Nanobody design against ribosomal protein bS6

The binder covers a β-sheet face of the small ribosomal subunit protein bS6 from Actinomycetota, where exposed leucines and aromatic rings lie among charged side chains, along with a neighbouring loop. All structures and changes in binding described here come from computation, not measurement.

Target: MMIGYEILLMLDPELPDDRQEEIVARVREGIEGSGGSWGAHDVWGRRRLAYEIDHKAEGVYHLLTFDAEPEALAEVSRVLKITDGVMRHLAVKRTEATGPARPLETRVEHRQDSEDQATPVG

Starting nanobody: EVQLQASGGGLVQAGGSLRLSCAASRSIFIIVQWGWYRQAPGKQRELVASITLSGGTNYPDSVKGRFAISRDNAENTVYLQMNSLKPEDTAVYYCNTLTDDGRIFWGQGTQVTVSS

Co-folded model of the target and the binder:
Amino acid sequence: MMIGYEILLMLDPELPDDRQEEIVARVREGIEGSGGSWGAHDVWGRRRLAYEIDHKAEGVYHLLTFDAEPEALAEVSRVLKITDGVMRHLAVKRTEATGPARPLETRVEHRQDSEDQATPVG
Amino acid sequence: EVQLQASGGGLVQAGGSLRLSCAASRSIFIIVQWGWYRQAPGKQRELVASITLSGGTNYPDSVKGRFAISRDNAENTVYLQMNSLKPEDTAVYYCNTLTDDGRIFWGQGTQVTVSS
């Protein structure tokens, strides 16, 4: 079952362009290798962060669109979380199934190697 | 922090139209998704339209073809054009945003009342 997704990918602004391209290419390979369909890659360039990540006040934003099975998205997300130079990624579903509407469903993915803010106080 | 101000509600006769607006406060956050929701008395809040950063839109069958979501990035504003309104569309309408840091912000509701 193919679902339309998009990823907003925020990369370390000090990465060389060829490293940024390698990271995006790996995502594309993962999507296409799982039977998905690549859409678009739009580079938004360097943008100021709301707060610093790894002592950096800016990131380079890439917008990626594709169709994939949820399992393929999960694997791409896993790889991005352990990829050097990926500061953050945010995956959003572009389409909903036919039927009653549900609230927007969003998966927030941070680089998560040693996270100390994993749960809000309940 | 993003503050949202929704407006454009009111009283309209069945078959009429309304346009809702939702303006976000200026910030360095990127809004990756806008949503419009509604809640009628005694019912659960439901999505009526969404638009993503890439421009993907979603509507439930109950409003598809009658409602259109759009945005103006320069004004940091999302709109909901509501046509062919029915009494069943009567509800409080809310907007929300998802920002690039993963947080969700909600606006105040605006009342839409459709008389028969």

Numbering runs sequentially along each chain and follows no antibody scheme. Substitutions are always in the binder, and each candidate is compared with the working design, the best so far.

Candidate 1. L53V + L98N is predicted to hurt binding. The binder's Leu53, in CDR2, rests against target Leu8, Trp44 and Leu63, while its CDR3 Leu98 meets target Leu90. The variant has no reliable pose. Shortening one leucine and making the other polar may weaken both hydrophobic contacts.

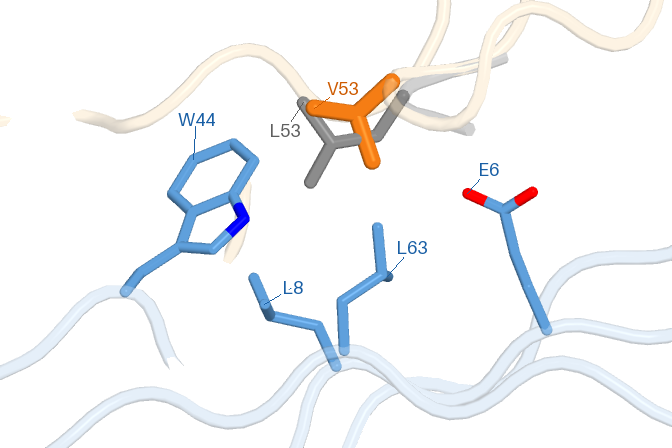
L53V on the earlier pose near target Glu6, Leu8, Trp44 and Leu63, with the old side chain gray, the new one orange and target residues blue. The close-ups each come from a single predicted structure, whose polar contacts are dashed; the description keeps to bonds found in a majority of the models.

Candidate 2. For this binder, I30E + T52N greatly hinders predicted binding. Ile30 in CDR1 lies against target Arg47 and Tyr61, and Thr52 in CDR2 hydrogen-bonds to target Glu6. The variant's placement is uncertain, but a charge replacing a hydrophobic group and a reshaped hydrogen-bond donor are both plausible costs.

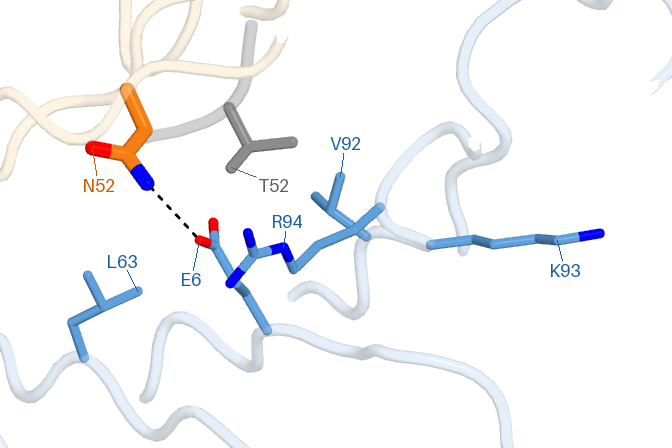
T52N beside target Glu6, Val92 and Arg94.

Candidate 3. Carrying L53I + L98T, the binder is impaired in modelled binding. Ile53 keeps the leucine's nonpolar partners but loses its backbone hydrogen bond to target Glu6. Thr98 leaves target Leu90 for Thr106. Either loss could matter, and this pair cannot separate them.

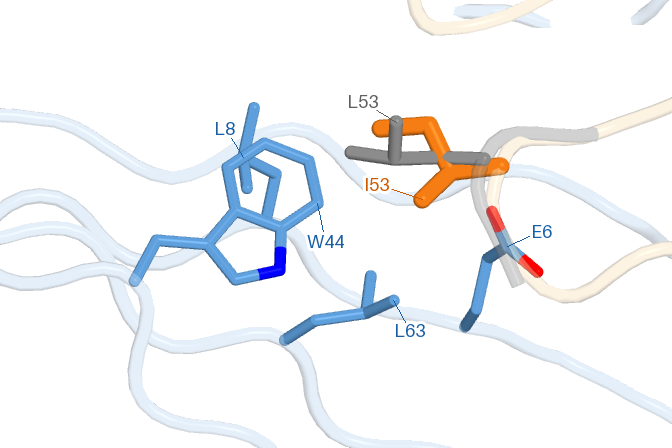
L53I among target Glu6, Leu8, Trp44 and Leu63.

Candidate 4. T52F + D100K sends predicted binding sharply downward. Phenylalanine cannot reproduce Thr52's hydrogen bond to target Glu6. Lysine reverses the charge of CDR3 Asp100, which hydrogen-bonds to target Tyr61 and, through its backbone, to Arg88. Without a dependable pose, these explanations remain inferences.

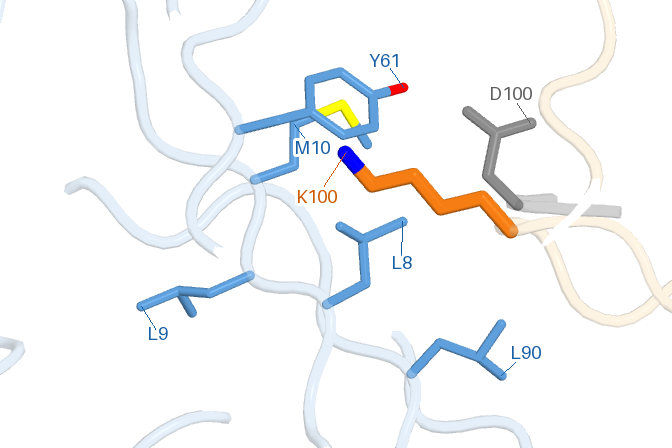
D100K on the earlier pose near target Met10, Tyr61 and Leu90.

Candidate 5. The Q33R + I104T variant is expected to bind about as tightly as the working design. The pose moves, and CDR1 position 33 trades contact with target Leu104 for a glancing touch on Val92. The binder's own position 104, in CDR3, has no lasting contact either way. Neither substitution is kept.

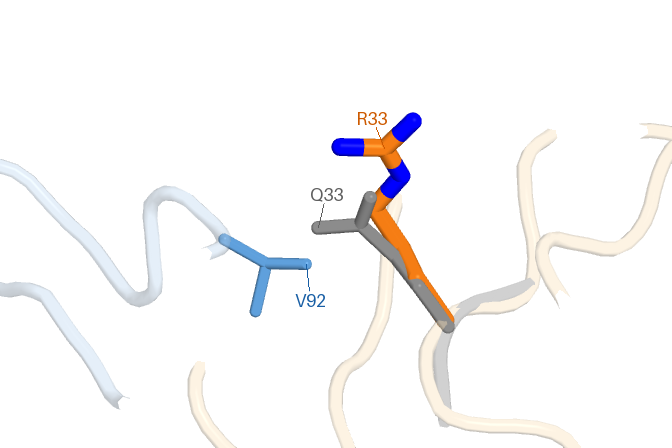
Q33R near target Val92, with the old binder laid onto the new pose.

Candidate 6. Computed binding by the L98S + D101Q variant trails the working design by far. Serine removes the nonpolar bulk that meets target Leu90. Glutamine removes the charge of CDR3 Asp101, which only grazes target Tyr51 and Arg88. No trustworthy pose emerges to show which matters more.

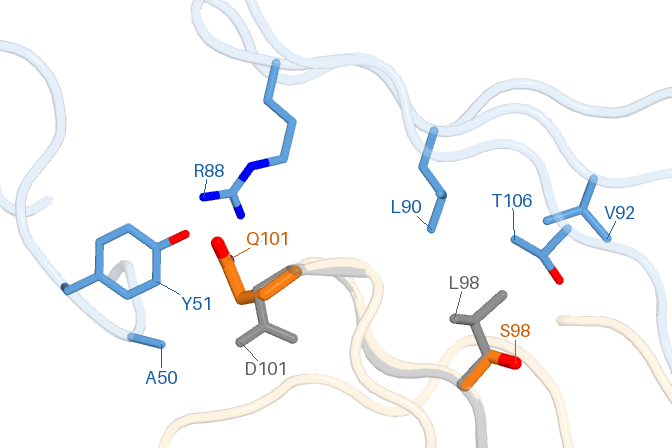
L98S + D101Q on the earlier pose near target Tyr51, Arg88 and Leu90.

Candidate 7. N58K + G102W is predicted to hurt binding badly. Asn58 in CDR2 lies along target Thr95 and Glu96 and hydrogen-bonds to the latter's backbone, while CDR3 Gly102 makes no steady contact. The new pose is unresolved. Lysine may suit this edge poorly, or tryptophan may distort the loop.

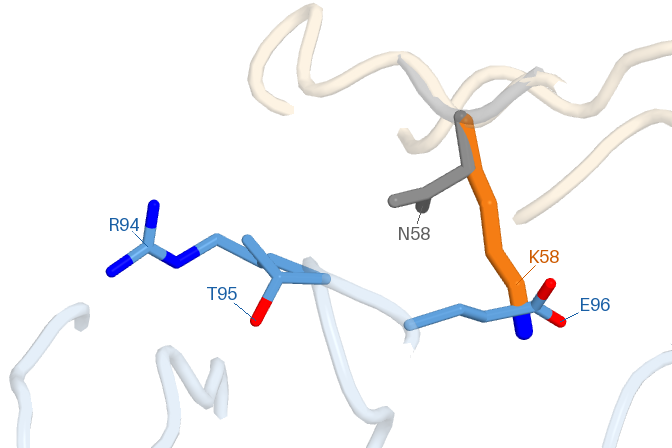
N58K on the earlier pose beside target Arg94, Thr95 and Glu96.

Candidate 8. For this binder, V32Y hinders predicted binding. Val32 in CDR1 touches target Leu90. Tyrosine also reaches Glu6, Leu8 and Val92 and hydrogen-bonds to the backbone of the first two. However, the binder shifts and its Leu53 loses the backbone bond to Glu6, suggesting that the ring is too large for the existing fit.

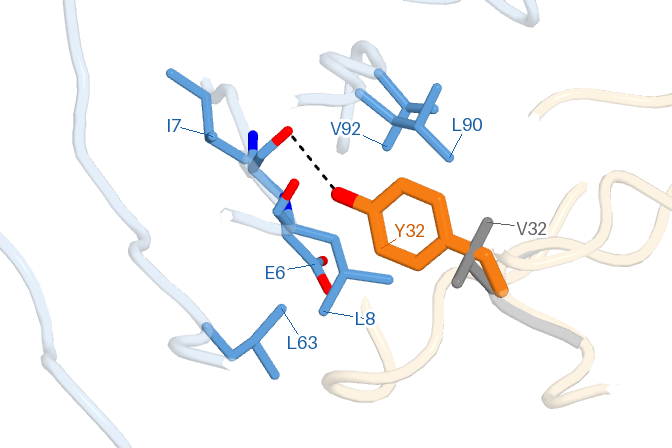
V32Y near target Glu6, Leu8, Leu90 and Val92, with the old binder laid onto the new pose.

Candidate 9. Carrying G35K + G56T, the binder is essentially unchanged in modelled binding. Lys35 in CDR1 only brushes target Leu104, as glycine does. In a shifted pose, Thr56 in CDR2 makes fuller contact with target Arg94, to no evident benefit. The starting sequence remains the working design.

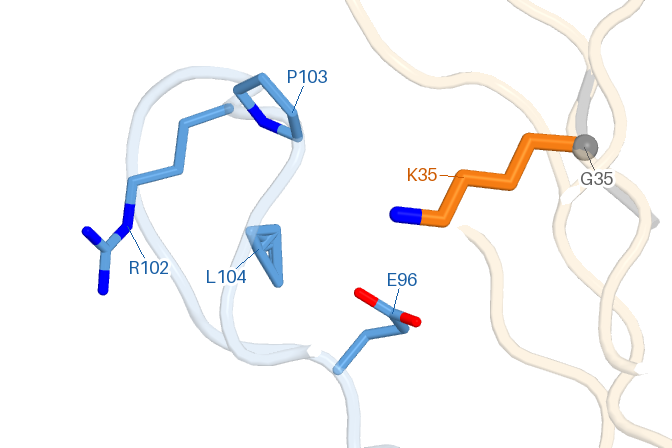
G35K near target Arg102, Pro103 and Leu104.

Candidate 10. S54H + D101T moves predicted binding downward. Ser54 in CDR2 hydrogen-bonds to target Glu6 through both side chain and backbone. Histidine keeps the backbone bond, bonds to target Asp42 and touches Leu63 and Thr65, while Thr101 settles against target Tyr51. The binder's Leu53 loses its Glu6 bond and Leu8 contact, which may outweigh these gains.

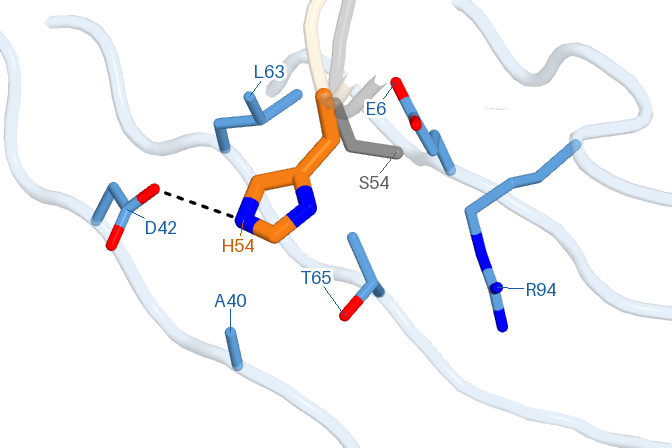
S54H among target Glu6, Asp42, Leu63 and Thr65.

Candidate 11. The V32L + D100V variant is expected to bind less tightly than the working design. Leu32 adds target Val92 to its Leu90 contact. Val100 meets target Leu8 and Leu49 but gives up the hydrogen bonds to Tyr61 and Arg88. As the pose moves, the binder's Asp101 gains target Tyr51, but its Ile30 leaves Tyr61 and its Leu53 leaves Leu8. The new nonpolar contacts apparently fail to compensate.

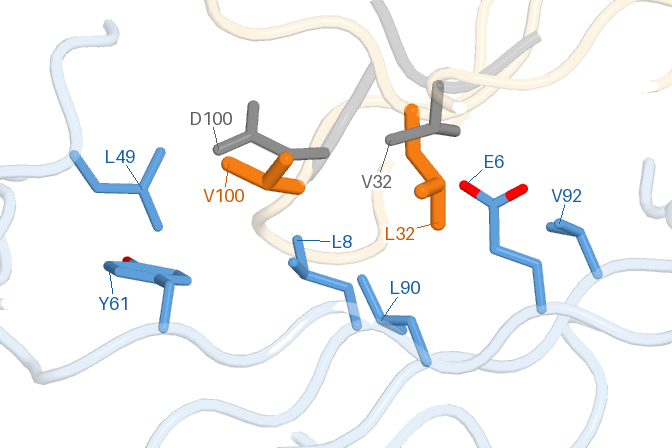
V32L + D100V near target Leu8, Leu49, Tyr61, Leu90 and Val92.

Candidate 12. Computed binding by the L53I variant resembles that of the working design. In an adjusted pose, isoleucine loses target Leu8 but retains Trp44, Leu63 and the backbone bond to Glu6. Because L53I alone is tolerated, the decline in candidate 3 probably arises from L98T or from the combination. Leu53 stays.

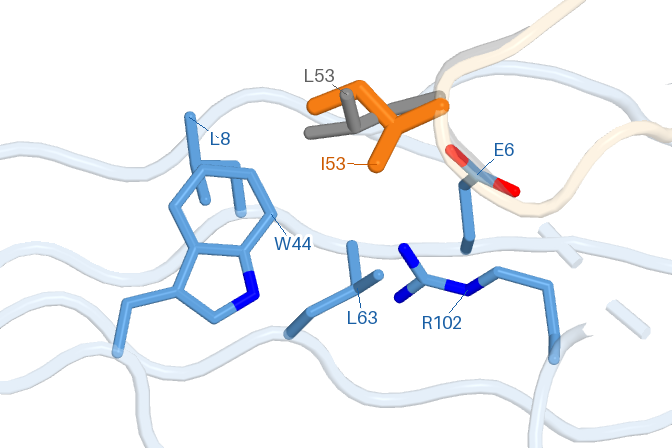
L53I near target Glu6, Leu8, Trp44 and Leu63, with the old binder laid onto the new pose.

Candidate 13. I28L is predicted to help binding. This CDR1 position lies against target Leu49 and Ala50, and leucine extends the contact to Arg48. The binder resettles, bringing its Phe29 to target Tyr51, its Ile30 to Leu8 and its Gln33 to Ala101. Moving the side-chain branch outward seems to seat CDR1 better. This becomes the working design.

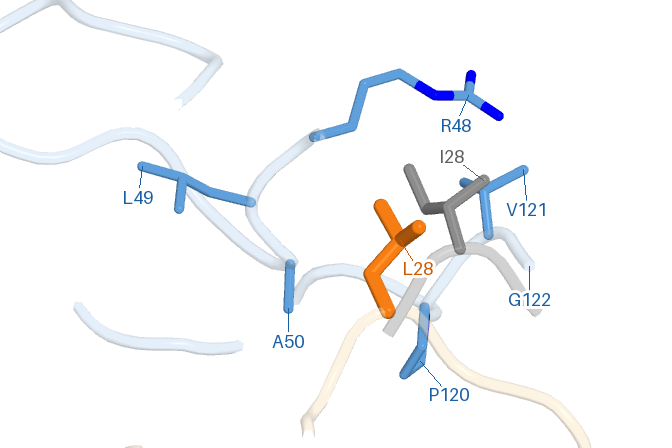
I28L beside target Arg48, Leu49 and Ala50.

Candidate 14. For this binder, D101E hinders predicted binding. Asp101 only skims target Tyr51, Arg88, Val108 and Asp116. The longer glutamate keeps the charge, leans on Tyr51 and hydrogen-bonds to it as the pose shifts. These contacts do not explain the decline.

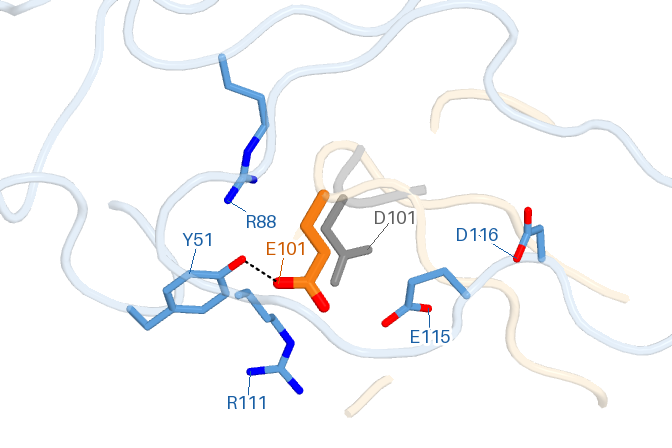
D101E near target Tyr51, Arg88 and Asp116.

Candidate 15. Carrying G55L + N58L, the binder is improved in modelled binding. Asn58 by now touches target Thr95 and Ala97, whereas Leu58 runs along Lys93, Arg94, Thr95 and Glu96, plausibly against their carbon-rich portions. Leu55 just reaches target Arg94, where glycine has no steady contact. In the new pose, the binder's Ser54 and Thr57 gain backbone hydrogen bonds to Arg94, while contacts with target Pro100, Ala101 and Pro103 lapse. Closer CDR2 pairing may explain the gain, though neither substitution is isolated. Both are kept.

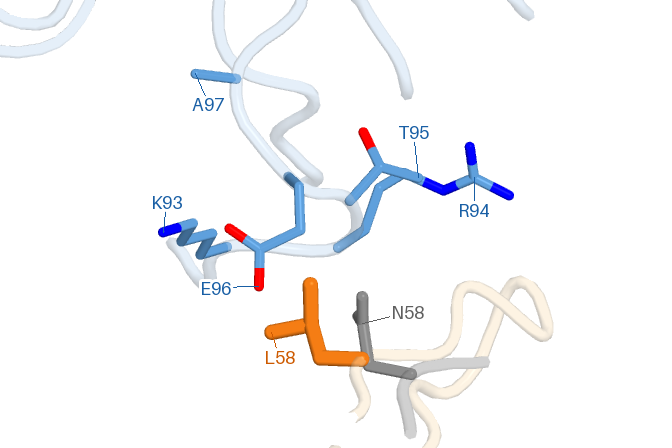
N58L along target Lys93, Arg94, Thr95 and Glu96.

Candidate 16. Q33R + T99V moves predicted binding upward. Gln33 grazes target Val92 and Lys93, and arginine grazes only Val92. CDR3 position 99 stays at the fringe of target Leu90. The pose shifts and the binder's Asp101 closes against target Arg88, so the benefit may be indirect. Q33R brings no gain in candidate 5, but its partner and background differ there, so credit remains shared. Both join the working design.

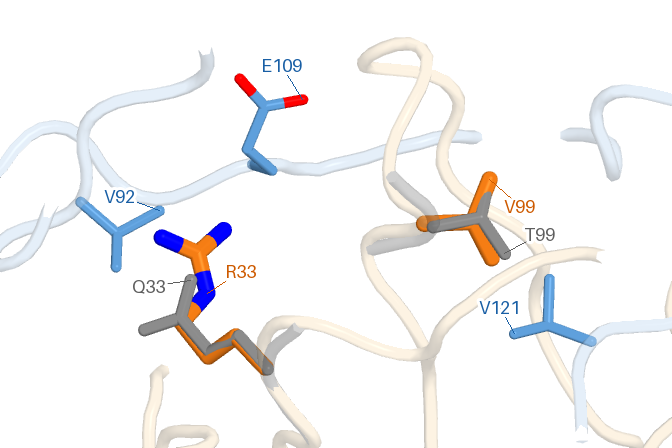
Q33R + T99V near target Val92, with the old binder laid onto the new pose.

Candidate 17. The L58Q + D101V variant is expected to bind far less tightly than the working design. Gln58 hydrogen-bonds to the backbone of target Lys93 but loses Thr95 and Glu96. Val101 still touches target Tyr51 and Arg88 and gains a backbone bond to Arg88, but forfeits aspartate's charge and its bond to Tyr51. The binder shifts, and its Thr52 and Ser54 give up a contact and a backbone bond with target Arg94. Either loop could be responsible.

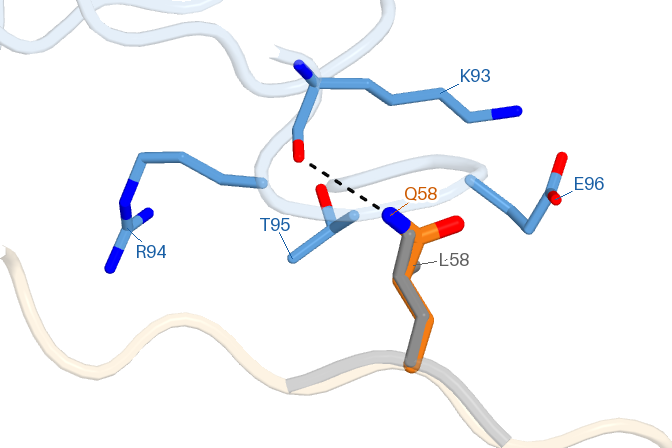
L58Q beside target Lys93, Arg94, Thr95 and Glu96.

The best design overall is candidate 16, carrying I28L + Q33R + G55L + N58L + T99V. It has a confidently modelled interface and is predicted to bind far better than the start.

Final nanobody: EVQLQASGGGLVQAGGSLRLSCAASRSLFIIVRWGWYRQAPGKQRELVASITLSLGTLYPDSVKGRFAISRDNAENTVYLQMNSLKPEDTAVYYCNTLVDDGRIFWGQGTQVTVSS

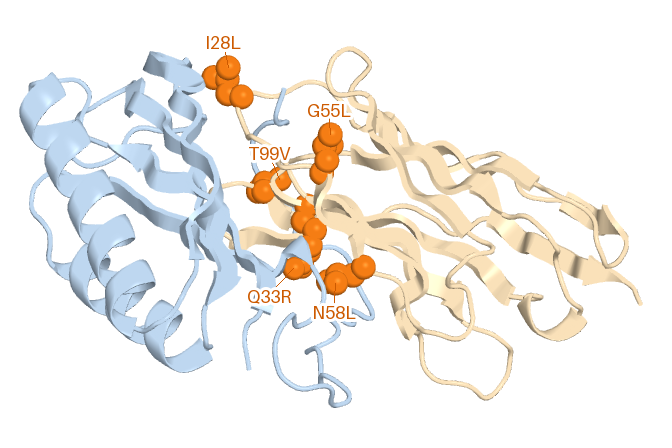
The final complex, with the target pale blue, the binder pale orange and the changed side chains as orange spheres.

The predictions favor medium-sized hydrophobic side chains on this target's nonpolar patches. Binder Ile30 and Leu53 cover target Leu8, Trp44, Tyr61 and Leu63, with isoleucine tolerated at 53. Binder Val32 and Leu98 cover target Leu90. At the edges, binder Leu28 and Phe29 follow the loop from target Arg48 to Tyr51, and Leu58 follows Lys93 to Glu96.

They also favor short polar side chains at the hydrogen-bonding sites. Binder Thr52 and Ser54 hold target Glu6, Ser54 and the Thr57 backbone hold Arg94, and Asp100 and Asp101 engage Tyr61 and Tyr51.

The substitutions to avoid are tyrosine at binder position 32 and glutamate at 101, each unfavorable alone. Evidence from pairs also argues against polar residues at 98, glutamate at 30, lysine or glutamine at 58, and replacing Thr52, Ser54 or Asp100. Added contacts are a poor guide to predicted binding when they come at the expense of CDR2's hydrogen bonds to target Glu6 and Arg94.